# Substitutions in a nanobody against a bacterial SbsA Ig-like domain-containing protein

Target, a bacterial SbsA Ig-like domain-containing protein: MKTIYYAIFMLTVLNLTACIENDTQPPQVIQTTPKNGSTDVDPSLTKISVTFNESMKDGNWSWAYTTKNQFPEMTGQPTYSNNFTKNTLPVKLEANKTYEIWINSQTQTNFKDQAGNTAIPFKWVFKTK

Starting nanobody (numbered sequentially, not by an antibody scheme): EVQLVESGGGVVQPGGSLRLSCAASGSTFRFEQMAWYRQAPGKQRELVALIAIGIPAMSADSVKGRFTISRVNAKDTVYLQMNSLRPEDTALYYCYMQGTRGETVLHYWGQGTLVTVSS

Predicted starting complex, target first:
Amino acid sequence: MKTIYYAIFMLTVLNLTACIENDTQPPQVIQTTPKNGSTDVDPSLTKISVTFNESMKDGNWSWAYTTKNQFPEMTGQPTYSNNFTKNTLPVKLEANKTYEIWINSQTQTNFKDQAGNTAIPFKWVFKTK
Amino acid sequence: EVQLVESGGGVVQPGGSLRLSCAASGSTFRFEQMAWYRQAPGKQRELVALIAIGIPAMSADSVKGRFTISRVNAKDTVYLQMNSLRPEDTALYYCYMQGTRGETVLHYWGQGTLVTVSS
């Protein structure tokens, strides 16, 4: 009886520890500001942000583009907030302009979680009024 | 409820070909991005190929020239054509589809289809 309890307890503890240490899932963008597909974004907005489904590794990001002219002018460096789940880019936006931003790309993969999994590339498009 | 169902996995010899398929059901919205990921035991799940609306298909460097992603625009279906398969391509292959609703990004994964490349 007691030996069986110890074996079961050890298996339970090991399984929990292994799950915590073996995060192999790519982090995912779950929210954007401005929302993806918006066509009436206020061009006076000075920050844009993305939120991930988990805590990300600080100091690492890839705000990428395929067309430089569709990437916003940066006015500062990206920063994390909300327990490293939200990354904010300071920007200057132009009126009546469509922006296309990649949160990671196939070749620029520096958005990573704390276990080193690269975030799923996300195409983010919005237009200012 | 959205479900993704992969098919087309199997066992092949090195140099062989397979075609993976994935179909979505239960969606009330259009998927903007579809991808194939793969995961070998003990390794991180890695991007294999990606297709998004308005963008040419992209493949990871490790499979470039050998694997091609495609989609049927009128259906929520994505394919992965795998040619010149190598033992290192052995993995569980996952279908991934992404949509947007307001500020929320929606993510869907299939259960995976096993590809084994061995002599």

All structures and binding effects here are predicted by computation rather than measured.

Trial 1. Leucine 50 to valine, in CDR2 — predicted call: far worse than the starting sequence. Binder Leu50 rests against target Pro121, and with valine the nanobody has no reliably modelled position on the target. Valine is one carbon shorter and branches closer to the backbone, so it plausibly cannot reach the proline ring. The starting design remains the parent sequence.

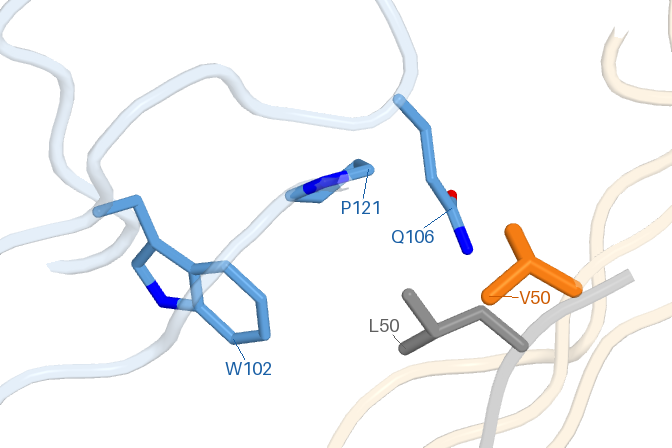
Leucine 50 to valine, with the old side chain in gray, the new one in orange, and target Trp102, Gln106 and Pro121 in blue. Each close-up shows one of several predicted models, with close polar atoms joined by dashes; the text counts only contacts that most of the models share.

Trial 2. Bottom line on glutamine 33 to isoleucine in CDR1, with isoleucine 55 to lysine in CDR2: poorer predicted binding. In the parent sequence, Gln33 hydrogen-bonds to the backbone of target Pro121 and Ile55 lies against target Trp102. The variant cannot be placed with confidence. An isoleucine side chain cannot make that hydrogen bond, and lysine may bring a like charge near target Lys123. Either could be responsible, and neither is kept.

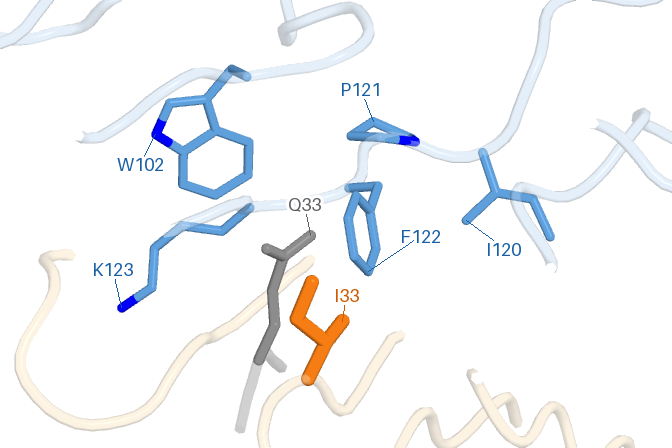
Glutamine 33 to isoleucine, with target Trp102 and Ile120 through Lys123.

Trial 3. Flag on alanine 52 to tryptophan, in CDR2: little predicted change in affinity. Alanine makes no consistent contact, whereas the indole meets target Trp102, Phe122 and Lys123. However, the backbones of binder Ile53 and Ser59 lose their hydrogen bonds to target Lys123 and Gln106, and binder Glu103 stops packing against target Gln31. These losses may cancel the gain. Alanine stays.

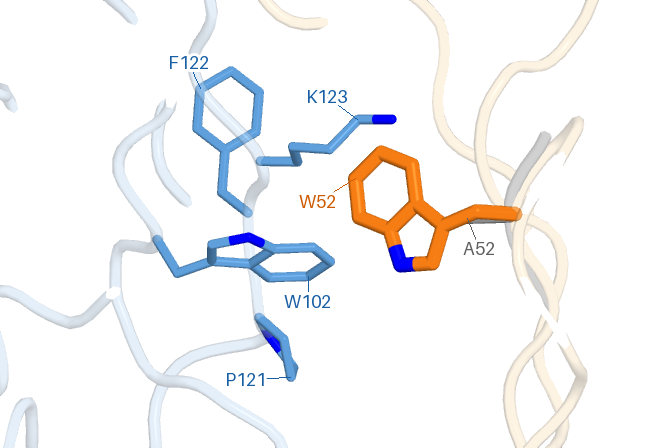
Alanine 52 to tryptophan, with the old binder overlaid on the new pose beside target Trp102, Pro121, Phe122 and Lys123.

Trial 4. Valine 105 to isoleucine, in CDR3 — predicted call: better. Valine touches target Val29, Ile30 and Phe122 and pairs with the backbone of Ile30, while isoleucine retains only the packing with Ile30 and Phe122. Binder Glu103 trades its contacts with target Gln31 for a salt bridge to target Lys35, and binder Thr100 loses its hydrogen bond to target Asn36. The extra carbon may fill the hydrophobic patch better, though the contacts do not clearly explain the gain. Ile105 enters the parent sequence.

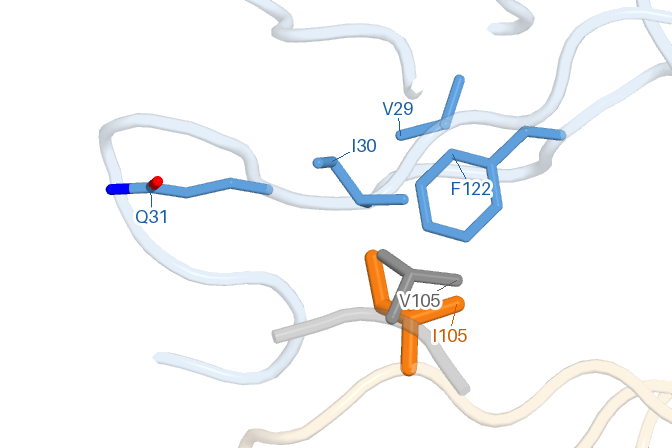
Valine 105 to isoleucine, with target Val29, Ile30, Gln31 and Phe122.

Trial 5. Bottom line on proline 56 to valine in CDR2, with tyrosine 96 to serine in CDR3: much poorer predicted binding. Binder Pro56 has no stable target contact, while Tyr96 leans on target Ile120. No dependable complex emerges for the variant. Removing proline may loosen CDR2, and serine may leave a gap at Ile120, but the effects cannot be separated. Both substitutions are dropped.

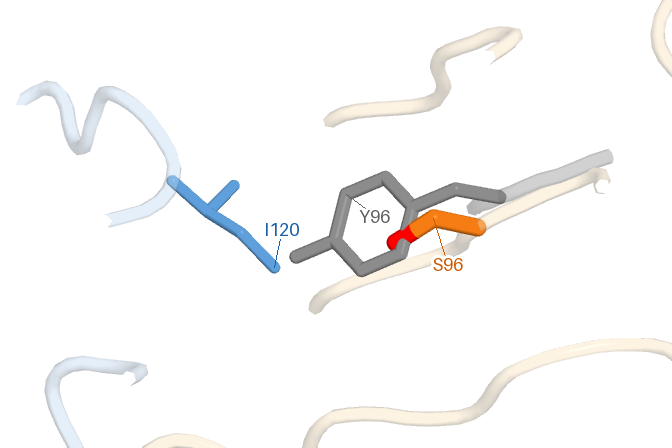
Tyrosine 96 to serine, with target Ile120.

Trial 6. Flag on isoleucine 53 to threonine in CDR2, with threonine 100 to glutamine in CDR3: a large predicted affinity gain. Position 53 keeps its backbone hydrogen bond to target Lys123. Thr100 only grazes target Asn36, whereas the longer glutamine hydrogen-bonds to both its backbone and its side chain. Binder Gln33 also gains a bond to the backbone of target Lys123. Glutamine's reach is a plausible explanation, although neither substitution is tested alone. Both join the parent sequence.

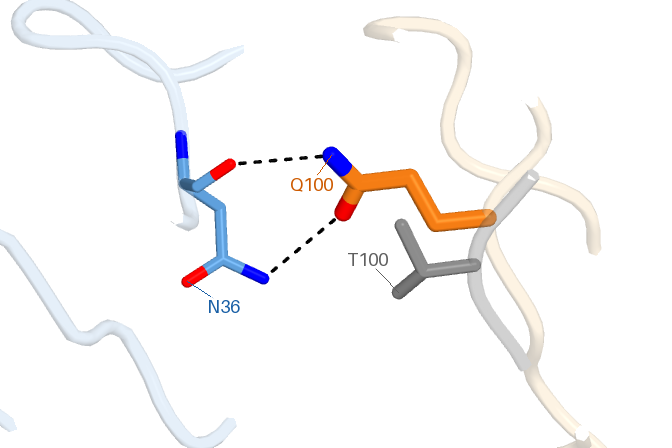
Threonine 100 to glutamine, with target Asn36.

Trial 7. Methionine 58 to isoleucine, in CDR2 — predicted call: no real difference. The flexible methionine spans target Trp102 and Gln106, while the shorter isoleucine reaches only Gln106. This suggests that touching Trp102 from this position adds little. Methionine is retained.

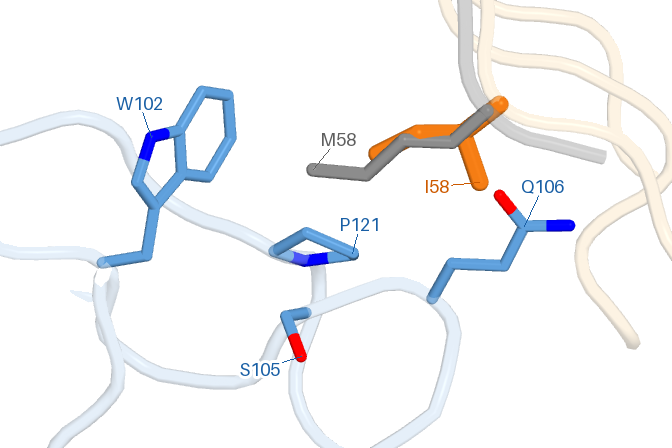
Methionine 58 to isoleucine, with target Trp102, Ser105, Gln106 and Pro121.

Trial 8. Bottom line on isoleucine 105 to threonine, in CDR3: much weaker modelled binding. In the current parent sequence, Ile105 nestles among target Val29, Ile30, Gln31 and Phe122. Threonine keeps only Phe122. Binder Tyr37 also loses target Ile120, although binder Arg45 gains contact with target Gln25. A small side chain bearing a hydroxyl probably suits this largely nonpolar patch poorly. Isoleucine stays.

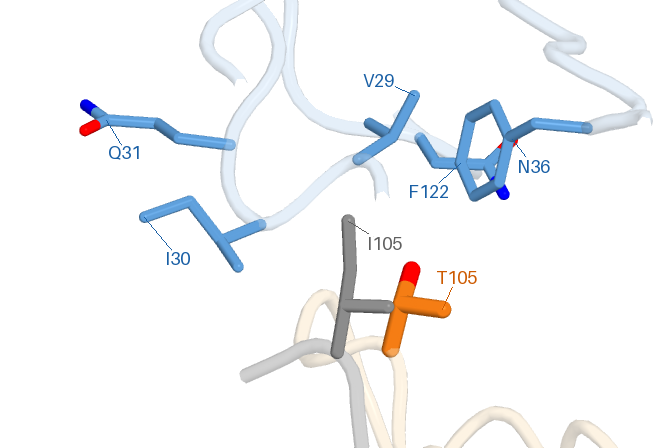
Isoleucine 105 to threonine, with target Val29, Ile30, Gln31, Asn36 and Phe122.

Trial 9. Flag on isoleucine 55 to leucine, in CDR2: an expected affinity loss. Both isomers lie against target Trp102. In the binder framework, Arg45 picks up target Gln25 and Gln44 loses its packing with target Thr24. These small shifts do not explain the result. The parent sequence is unchanged.

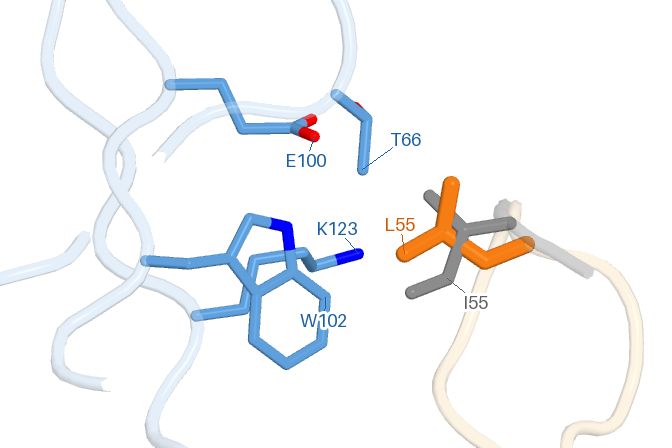
Isoleucine 55 to leucine, with target Thr66, Glu100, Trp102 and Lys123.

Trial 10. Isoleucine 55 to serine, in CDR2 — predicted call: better. Packing against target Trp102 gives way to a hydrogen bond with target Lys123, and binder Met58 gains contact with target Pro121. With the target's charged Glu100 and Lys123 nearby, a small, neutral, polar group may fit better than either bulky hydrophobic one. Ser55 is carried forward.

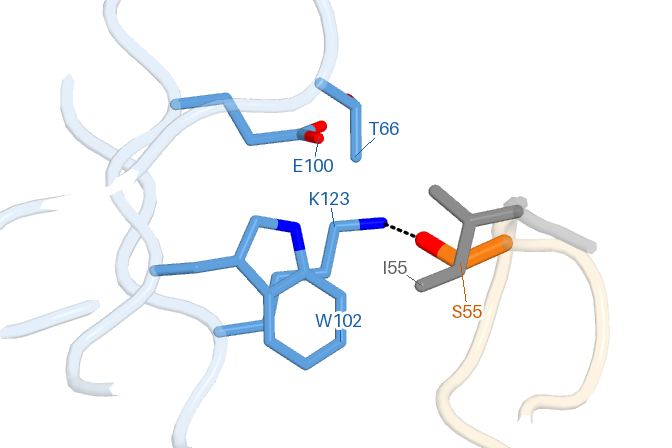
Isoleucine 55 to serine, with target Thr66, Glu100, Trp102 and Lys123.

Trial 11. Bottom line on glutamine 100 to arginine, in CDR3: poorer computed binding. Arginine keeps the hydrogen bond to the backbone of target Asn36 but loses the one to its side chain. Binder Glu103 swaps its hydrogen bond to target Gln31 for a salt bridge with target Lys35, and binder Ile105 loses its backbone pairing with target Ile30. Glutamine's amide both donates and accepts hydrogen bonds, which may suit Asn36 better than arginine's donor-only group. Glutamine stays.

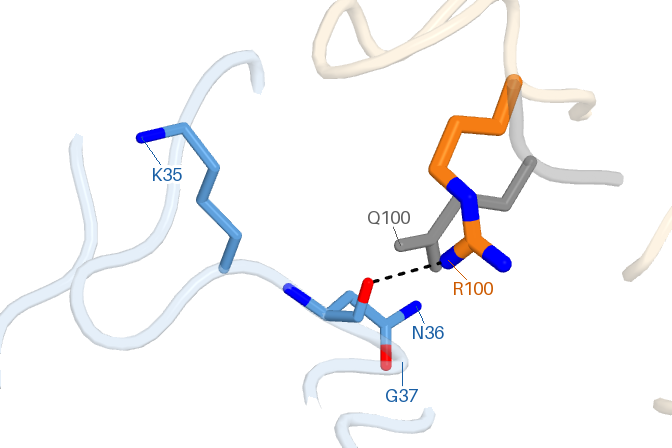
Glutamine 100 to arginine, with target Lys35, Asn36 and Gly37.

Trial 12. Flag on methionine 58 to tyrosine, in CDR2: affinity is predicted to stay about level. Methionine now touches target Trp102, Gln106 and Pro121, and tyrosine only Gln106. As with isoleucine here, the other contacts appear dispensable. The parent sequence keeps methionine.

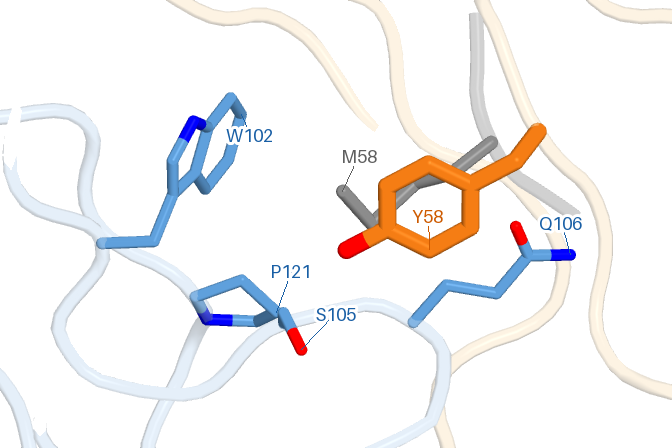
Methionine 58 to tyrosine, with target Trp102, Ser105, Gln106 and Pro121.

Trial 13. Threonine 53 to tyrosine, in CDR2 — predicted call: about the same. Both residues hydrogen-bond to target Lys123 through their backbone, which probably explains why a much larger side chain matters so little. Threonine is retained.

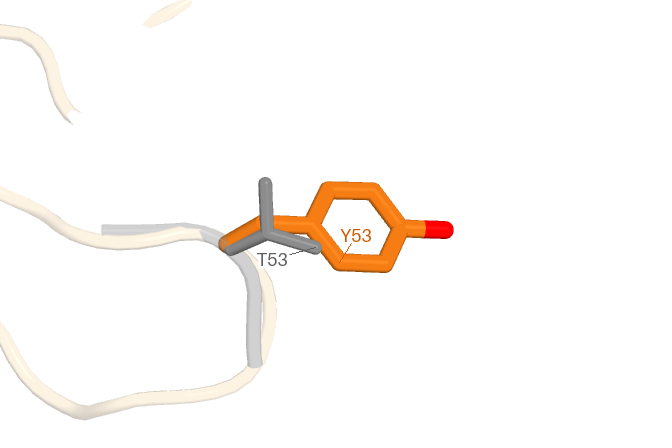
Threonine 53 to tyrosine, with no target residue close enough to be drawn.

Trial 14. Bottom line on tyrosine 96 to asparagine, in CDR3: predicted binding is essentially unaffected. Tyrosine sits against target Ile120, which asparagine scarcely reaches. Binder His107 gains contact with Ile120, perhaps compensating, while binder Gln44 loses packing with target Thr24. The aromatic ring thus seems dispensable, so its removal alone is unlikely to explain trial 5. Tyrosine stays.

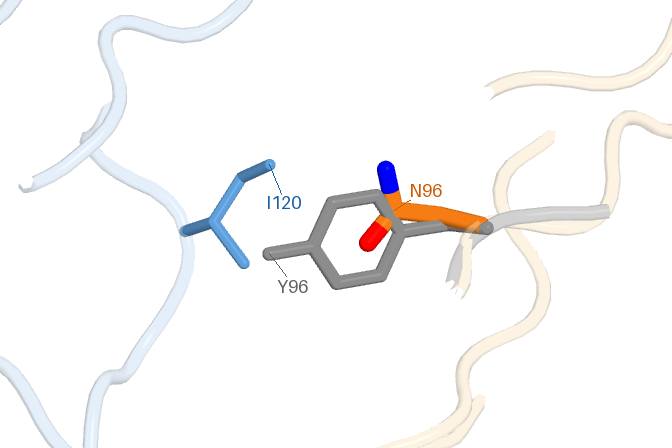
Tyrosine 96 to asparagine, with target Ile120.

Trial 15. Flag on serine 59 to tyrosine, in CDR2: no appreciable change in expected affinity. The hydrogen bond to target Gln106 comes from the binder backbone and survives, while the ring adds no contact. The substitution is not kept.

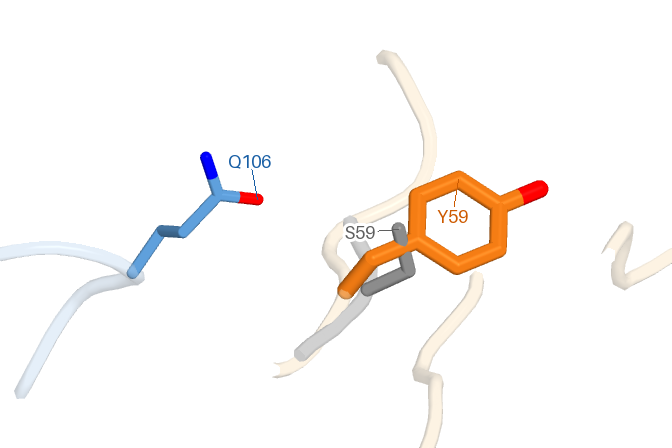
Serine 59 to tyrosine, with target Gln106.

The best design comes from trial 10 and carries isoleucine 53 to threonine, isoleucine 55 to serine, threonine 100 to glutamine and valine 105 to isoleucine. Its interface is modelled with confidence, and it is predicted to bind far better than the starting nanobody.

Final sequence: EVQLVESGGGVVQPGGSLRLSCAASGSTFRFEQMAWYRQAPGKQRELVALIATGSPAMSADSVKGRFTISRVNAKDTVYLQMNSLRPEDTALYYCYMQGQRGETILHYWGQGTLVTVSS

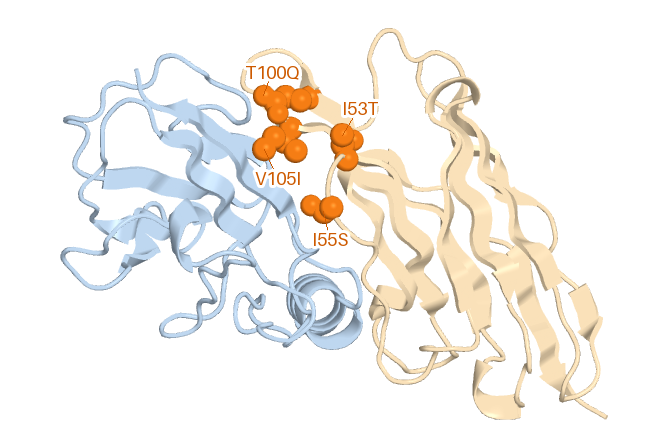
The final complex, with the target in pale blue, the binder in pale orange and the side chains that differ from the start as orange spheres.

Against this target, the predictions favor hydrophobic side chains of sufficient length at two binder positions: isoleucine at 105, against target Ile30 and Phe122, and leucine at 50, against target Pro121. They favor neutral hydrogen-bonding groups at two others: glutamine at 100, facing target Asn36, and serine at 55, facing target Lys123. Binder Gln33 bonds to the target backbone, and framework Tyr37 and Trp109 cover target Pro26 and Ile120, though none of these three is tested on its own.

Binder positions 53 and 59 bond through their backbones and tolerate tyrosine, while 52, 58 and 96 accept the single substitutions tried without predicted benefit. The predictions argue against valine at 50, threonine at 105, arginine at 100 and leucine at 55. They also disfavor two pairs: isoleucine at 33 with lysine at 55, and valine at 56 with serine at 96.